Side chain replacements in a minibinder against a VRR-NUC protein

The target is a VRR-NUC domain-containing protein: MLEKNIEAKVCGYARERGLLAYKFTSPAHAAVPDRLFILPGGRMFSGDILPGGRMFFCEFKRRGQKPTPAQEREHKRLRAYNVPVFVIDNVDDGLRMIDEMLASC

The starting minibinder is: DVYADLVLALQKMFGILKDERVEKDFIVTYEEDGKLVVVMKALPGGRFSDRVRRRISELDERLGRVKPIKIILQDDDQ

A model of the two together, with the target as the first chain:
């Protein structure tokens, strides 16, 4: 299955469950993840959302394909700021990821 | 670090995007003149509401005072 087909199914599933899903690109950092997801949910008492707690990134790949070394470095840098980054190479794992992130709310 | 600025900008935008129910848009980031530029692109043929523009402009002013960050809303006018 092409990675864009996996992405489309996972994004559709996420949107049905109240997540926002944005295509994400950065010419200056070409290896950034493909998608930014934003979980549903209320604000904290202060009105601020906790750093990294309500958003996460996803890199979509063909089945069995791994992130490139450049992608791994960018993912590591994002994770250092408490933003989860997932690598998804099939629909079932992608749907499970969405369910698990929703359950952590 | 540019990633710290990116995470901050996205998290602040996130509150506005959820409140205003801005869905299915594109986020593109650039680095230009030492600044992080975050562009939210409208869907084809679409445009952002005046309320969204006002809230994002206000955020852009606040962040721009303390960080090298610029946030731009880009309509898809034809």
């Amino acid at each position: 299955m092409l990675e864009k087909n996996i992405e489309a199914k996972v994004c559709g599933y996420a949107r049905e469950r109240g997540l926002l899903a944005y295509k994400f690109t950065s010419p200056a950092h070409a290896a950034v993840p493909d998608r930014l997801f934003i979980l549903p949910g209320g604000r904290m008492f202060s009105g601020d959302i906790l750093p990294g707690g309500r958003m996460f990134f996803c890199e979509f790949k063909r089945r069995g394909q791994k992130p490139t070394p450049a992608q791994e470095r960018e993912h590591k840098r994002l994770r250092a700021y408490n933003v989860p980054v997932f690598v998804i190479d099939n629909v079932d794992d992608g749907l499970r990821m969405i369910d698990e992130m929703l359950a952590s709310c | 670090d540019v990633y710290a600025d990116l995470v901050l900008a996205l998290q602040k935008m996130f509150g506005i995007l959820k409140d205003e129910r801005v869905e299915k848009d594109f986020i593109v980031t650039y680095e230009e003149d030492g600044k992080l530029v975050v562009v939210m692109k409208a869907l084809p043929g679409g445009r952002f509401s005046d309320r969204v523009r006002r809230r994002i402009s206000e955020l852009d002013e606040r962040l721009g005072r303390v960080k090298p960050i610029k946030i731009i809303l880009q309509d898809d006018d034809q």

All structures and binding changes here are computer predictions, not lab measurements.

The first step is Asp1Met, at the binder's N-terminus, where aspartate hydrogen bonds to the target's Tyr81 and rests against it. The prediction is that this may make a less potent binder than the template, meaning the best design so far. The variant has no reliable pose, perhaps because methionine cannot supply that hydrogen bond. Asp1 stays.

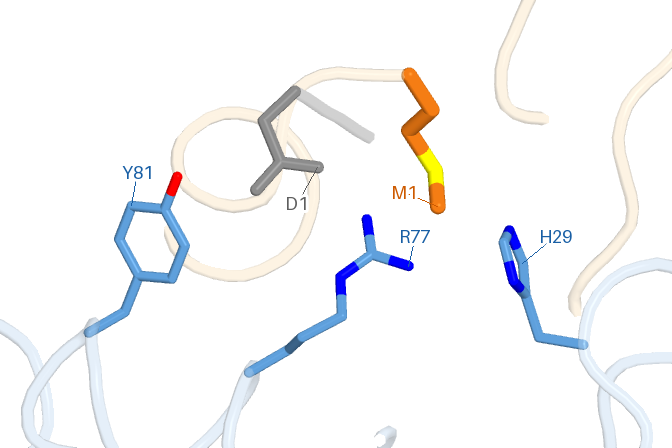
Asp1Met laid onto the template's pose, with the old side chain gray, the new one orange, and target His29, Arg77 and Tyr81 blue. In every panel, a dashed line is a polar contact in that particular model; a bond that most other predictions lack is treated as absent in the text.

Ile16Gln changes a residue in the binder's first helix with no lasting target contact. Following this replacement, the target is expected to be bound worse than by the template. No convincing complex emerges, and the contacts do not explain why. Ile16 is kept.

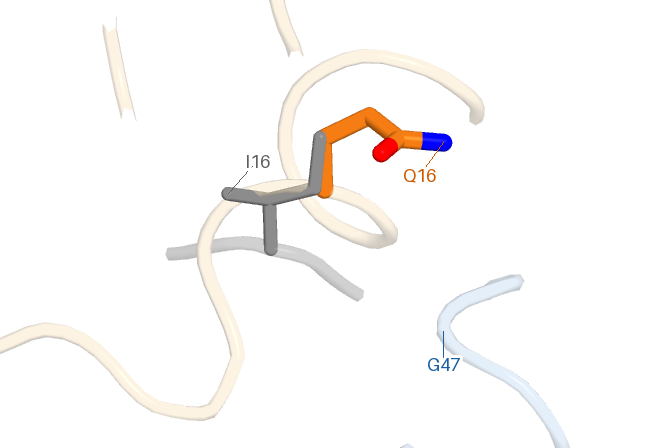
Ile16Gln with target Gly47.

Ala4Leu, in the same helix, enlarges a side chain lying against the target's Tyr81. In this variant, predicted recognition of the target is poorer, and Ala4 remains. The binder's placement becomes uncertain, so leucine's particular shape may suit the ring badly in this template.

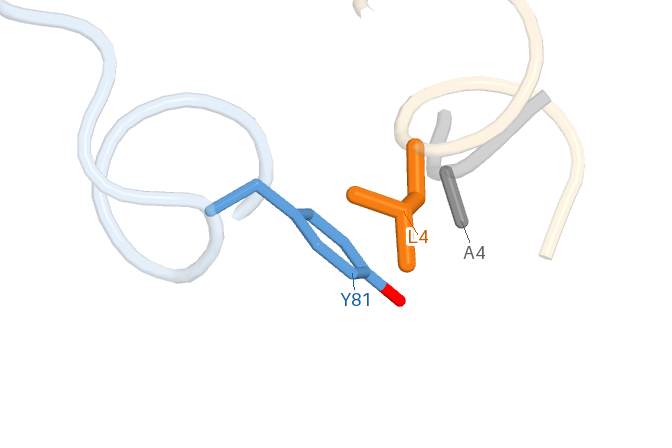
Ala4Leu laid onto the template's pose, with target Tyr81.

Ile27Asp puts a charge on the binder's first strand, where isoleucine grazes the target's Lys23 and Thr25. Computed binding is likely about equal to the template's, so Ile27 stays. Aspartate settles against Lys23, while binder Leu6 leaves target Phe24. A favorable charge pairing may offset the lost hydrophobic contact.

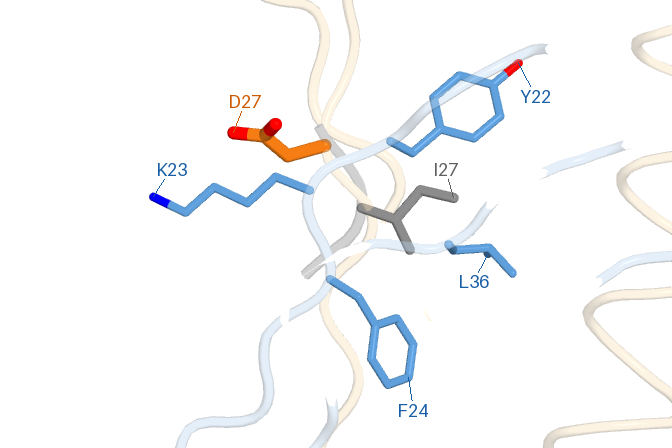
Ile27Asp with target Tyr22, Lys23, Phe24 and Leu36.

Gln11His alters a first-helix residue that leans on the target's Met55. Predicted affinity stands below the template's, and Gln11 is retained. There is no dependable pose to inspect, but a rigid ring may fit here less easily than flexible glutamine.

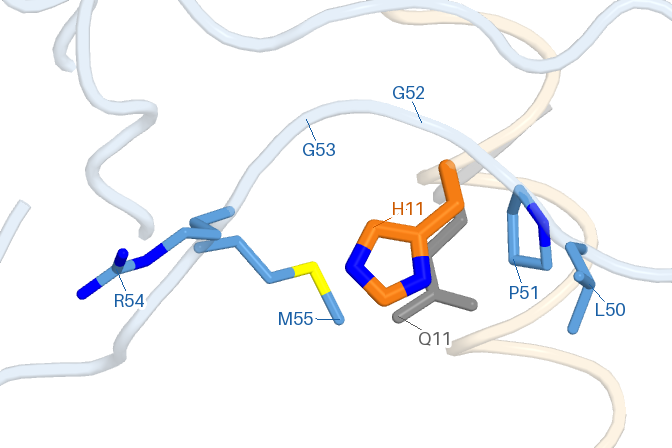
Gln11His with the target stretch from Leu50 to Met55.

Arg55Tyr falls in the binder's second helix, where arginine makes no consistent contact with the target. Checked computationally, it looks like a downgrade and is dropped. The binder finds no clear placement, for reasons the contacts leave open.

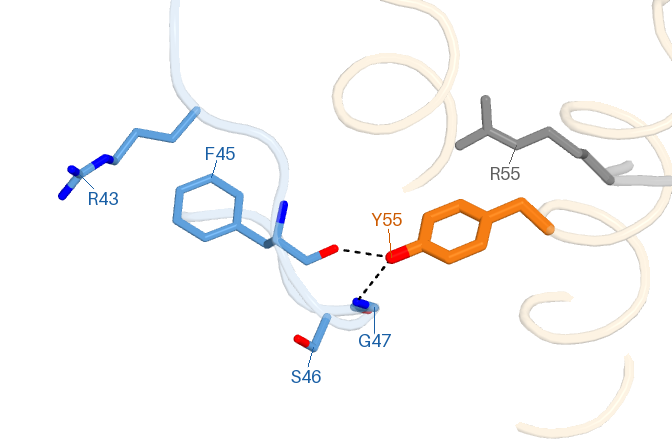
Arg55Tyr with target Arg43, Phe45, Ser46 and Gly47.

Leu6Ala trims a first-helix side chain that touches the target's Phe24. As modelled, it may leave the binder less potent than the template, so Leu6 stays. The pose becomes unreliable. Since Ile27Asp gives up the same contact at no net cost, leucine may also matter for supporting the binder's fold.

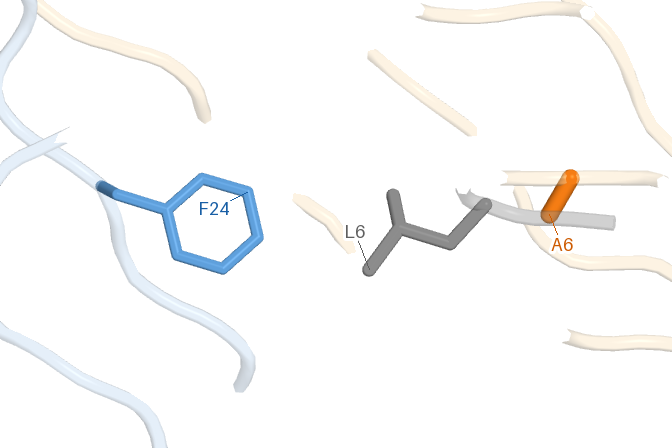
Leu6Ala laid onto the template's pose, with target Phe24.

Glu31Asp shortens an acidic side chain on the first strand that has no stable target partner. After this step, the target is predicted to be held less well, and Glu31 is kept. No trustworthy pose results. The charge is unchanged, so aspartate's shorter reach or weaker preference for strands could be responsible.

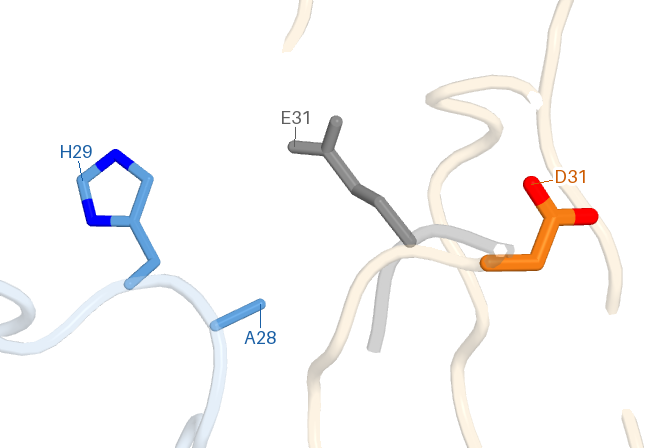
Glu31Asp with target Ala28 and His29.

Val28Asn, on the same strand, replaces a residue that just brushes the target's Thr25. Modelled recognition is poorer in this variant, leaving the template unchanged. The complex is ill-defined, possibly because valine favors an extended backbone more than asparagine does.

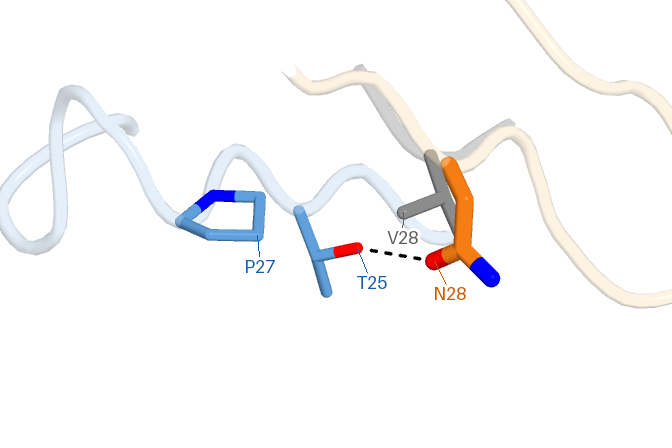
Val28Asn with target Thr25 and Pro27.

Thr29Trp changes the next residue along, which also only skims the target's Thr25. Computed binding is likely far better than the template's, and this variant becomes the template. Trp29 nestles against target Phe24, Ser26 and His29, with a backbone-to-backbone hydrogen bond to Thr25 and a backbone hydrogen bond to Ser26. Binder Leu6 loses Phe24. The broad indole ring probably buries surface that threonine cannot reach, steadying the binder's strand alongside the target's.

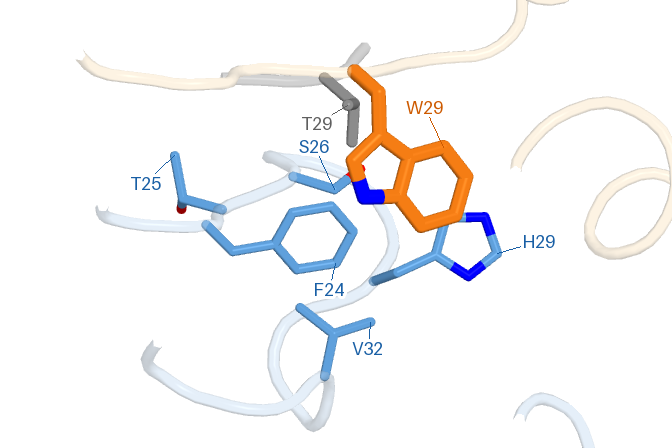
Thr29Trp with target Phe24, Thr25, Ser26, His29 and Val32.

Phe26Glu exchanges a first-strand ring, resting on the target's Lys23, for an acid. Predicted affinity stands above the template's, so Glu26 is carried forward with Trp29. Glutamate keeps the Lys23 contact and adds a hydrogen bond to target Thr25. Binder Leu17 takes over from Phe14 against target Tyr22, and binder Tyr3 stops pressing on target Glu74. A carboxylate plausibly suits lysine's positive charge and threonine's hydroxyl better than a nonpolar ring does.

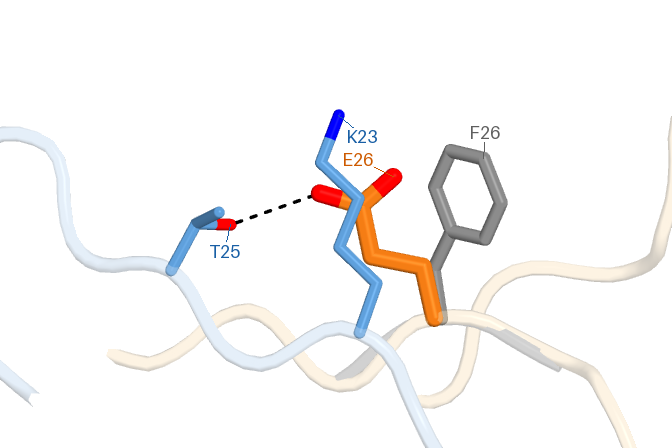
Phe26Glu with target Lys23 and Thr25.

Asp1Ala removes the side chain carboxylate that hydrogen bonds to the target's Tyr81. In silico, it looks like a downgrade, and Asp1 stays. Alanine makes no lasting target contact. With both a long and a short nonpolar residue faring worse here, the polar interaction seems to be what counts.

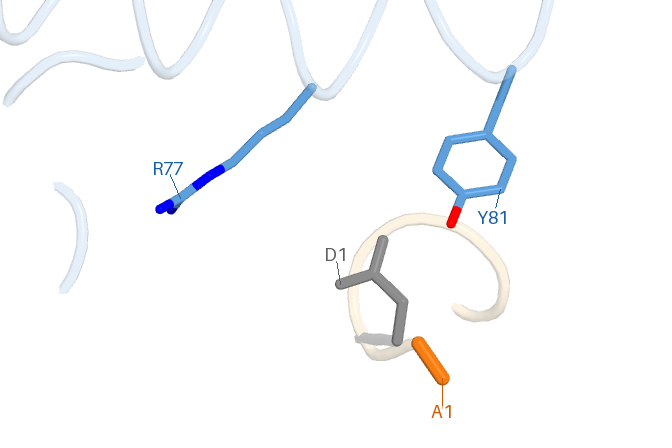
Asp1Ala with target Arg77 and Tyr81.

Phe14Ala removes a first-helix ring that lies against the target's Ile38 and Arg54. The prediction is that it may make the binder far more potent, and Ala14 joins the template. Alanine still touches Ile38 and now meets target Gly53, whose backbone gains a hydrogen bond with that of binder Gln11. Binder Leu10 trades target Leu36 for Phe57, and binder Tyr3 reaches target His29. The smaller side chain probably lets the helix settle closer to the Gly53 loop.

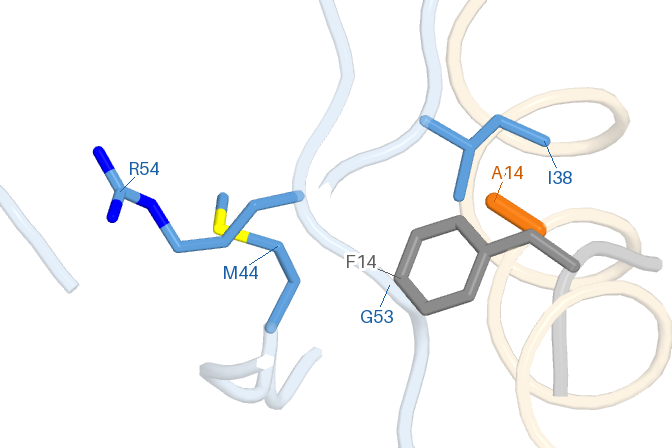
Phe14Ala with target Ile38, Met44, Gly53 and Arg54.

Ala4Ile puts a branched side chain where alanine meets the target's Tyr81. Following it, the target is expected to be bound about as well as by the template, which keeps Ala4. Isoleucine touches the same ring, while binder Lys18 loses target Gly53. Extra bulk appears tolerable but unrewarded, and the contrast with leucine could reflect either shape or the changed template.

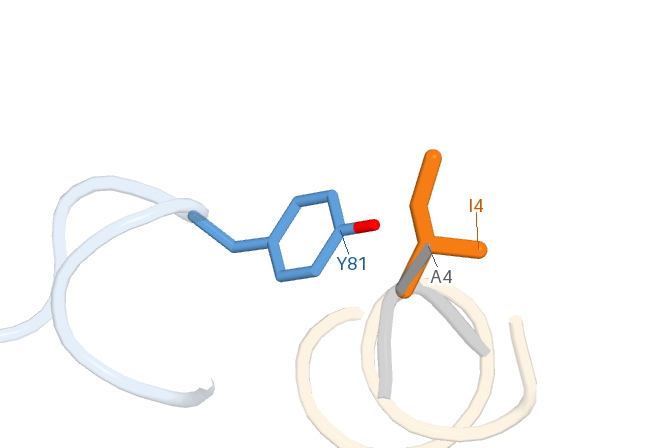
Ala4Ile with target Tyr81.

Val28Pro replaces a first-strand residue in faint contact with the target's Thr25 and Pro27. Predicted recognition is poorer in this variant, so Val28 remains. Proline still grazes Thr25, but binder Ile27 loses target Phe24 and binder Trp29 loses target Val32. Like asparagine, proline is a poor strand former, which suggests that valine serves to position its neighbors.

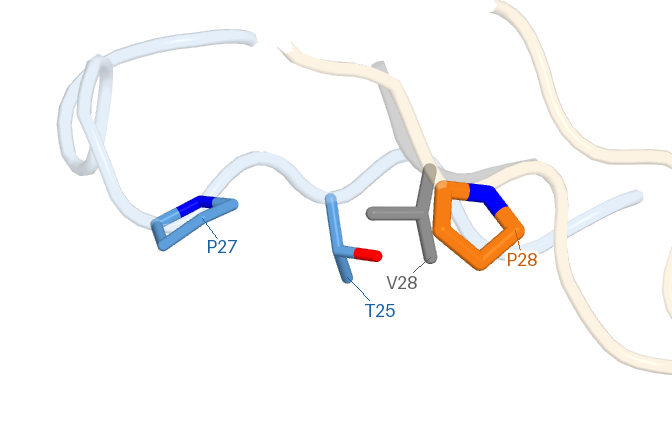
Val28Pro with target Thr25 and Pro27.

Leu10Phe enlarges a first-helix residue seated among the target's Phe24, Met55 and Phe57. Computed binding is likely far worse than the template's, and Leu10 is kept. Phenylalanine retains Phe24 and Met55 but meets Leu36 instead of Phe57. Binder Tyr3 shifts against target Glu74, losing its packing and hydrogen bond with His29, and binder Gln11 loses its backbone bond to target Gly53. This reverses much of what accompanies Phe14Ala, so the ring may wedge the helix out of its seat.

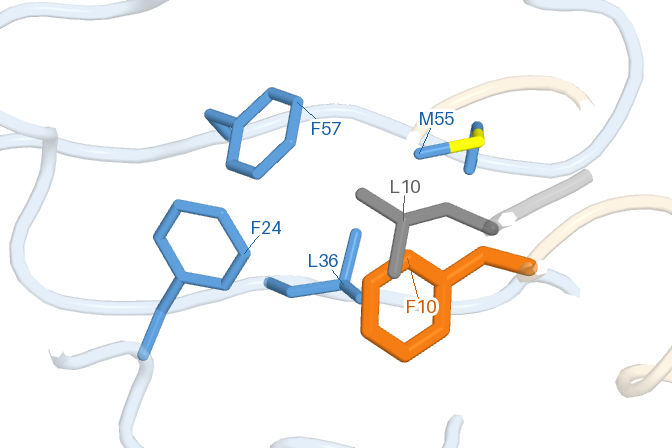
Leu10Phe with target Phe24, Leu36, Met55 and Phe57.

The best design combines Thr29Trp, Phe26Glu and Phe14Ala, and is predicted to bind far better than the start, in a well-defined pose: DVYADLVLALQKMAGILKDERVEKDEIVWYEEDGKLVVVMKALPGGRFSDRVRRRISELDERLGRVKPIKIILQDDDQ

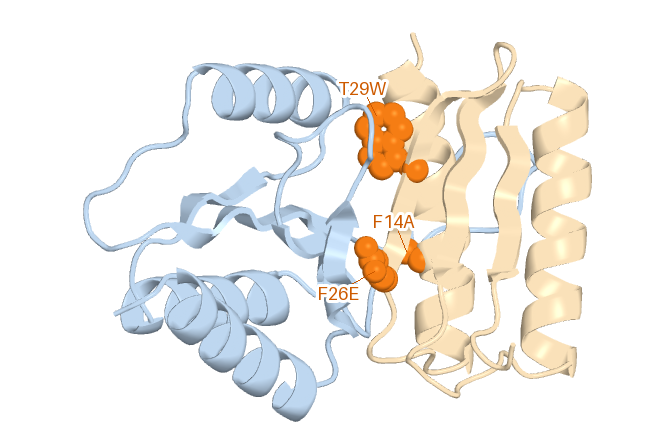
The whole final complex, with the target pale blue, the binder pale orange, and the side chains of Ala14, Glu26 and Trp29 as orange spheres.

The predictions favor a binder that grips this target with both a strand and a helix. On the strand, Ile27 and Trp29 pair their backbones with the target's Lys23 to Thr25 stretch. Position 29 benefits from a large aromatic against target Phe24 and His29, position 26 from an acidic hydrogen bond acceptor beside target Lys23 and Thr25, and position 28 from a strand former such as valine.

Along the helix, they favor leucine at position 10 in the target's hydrophobic patch of Phe24, Met55 and Phe57, then glutamine at 11 and a small residue at 14 near target Gly53. At the N-terminal end, binder Asp1 hydrogen bonds to target Tyr81, and Tyr3, though never varied, bonds to target His29 and Glu74.

The predictions argue against phenylalanine at binder positions 10 or 14, nonpolar residues at 1, poor strand formers at 28, and shortening Leu6 or Glu31, and they show no gain from enlarging Ala4. They also advise care with binder Ile16 and Arg55, where replacements carry a cost even without a steady target contact to lose.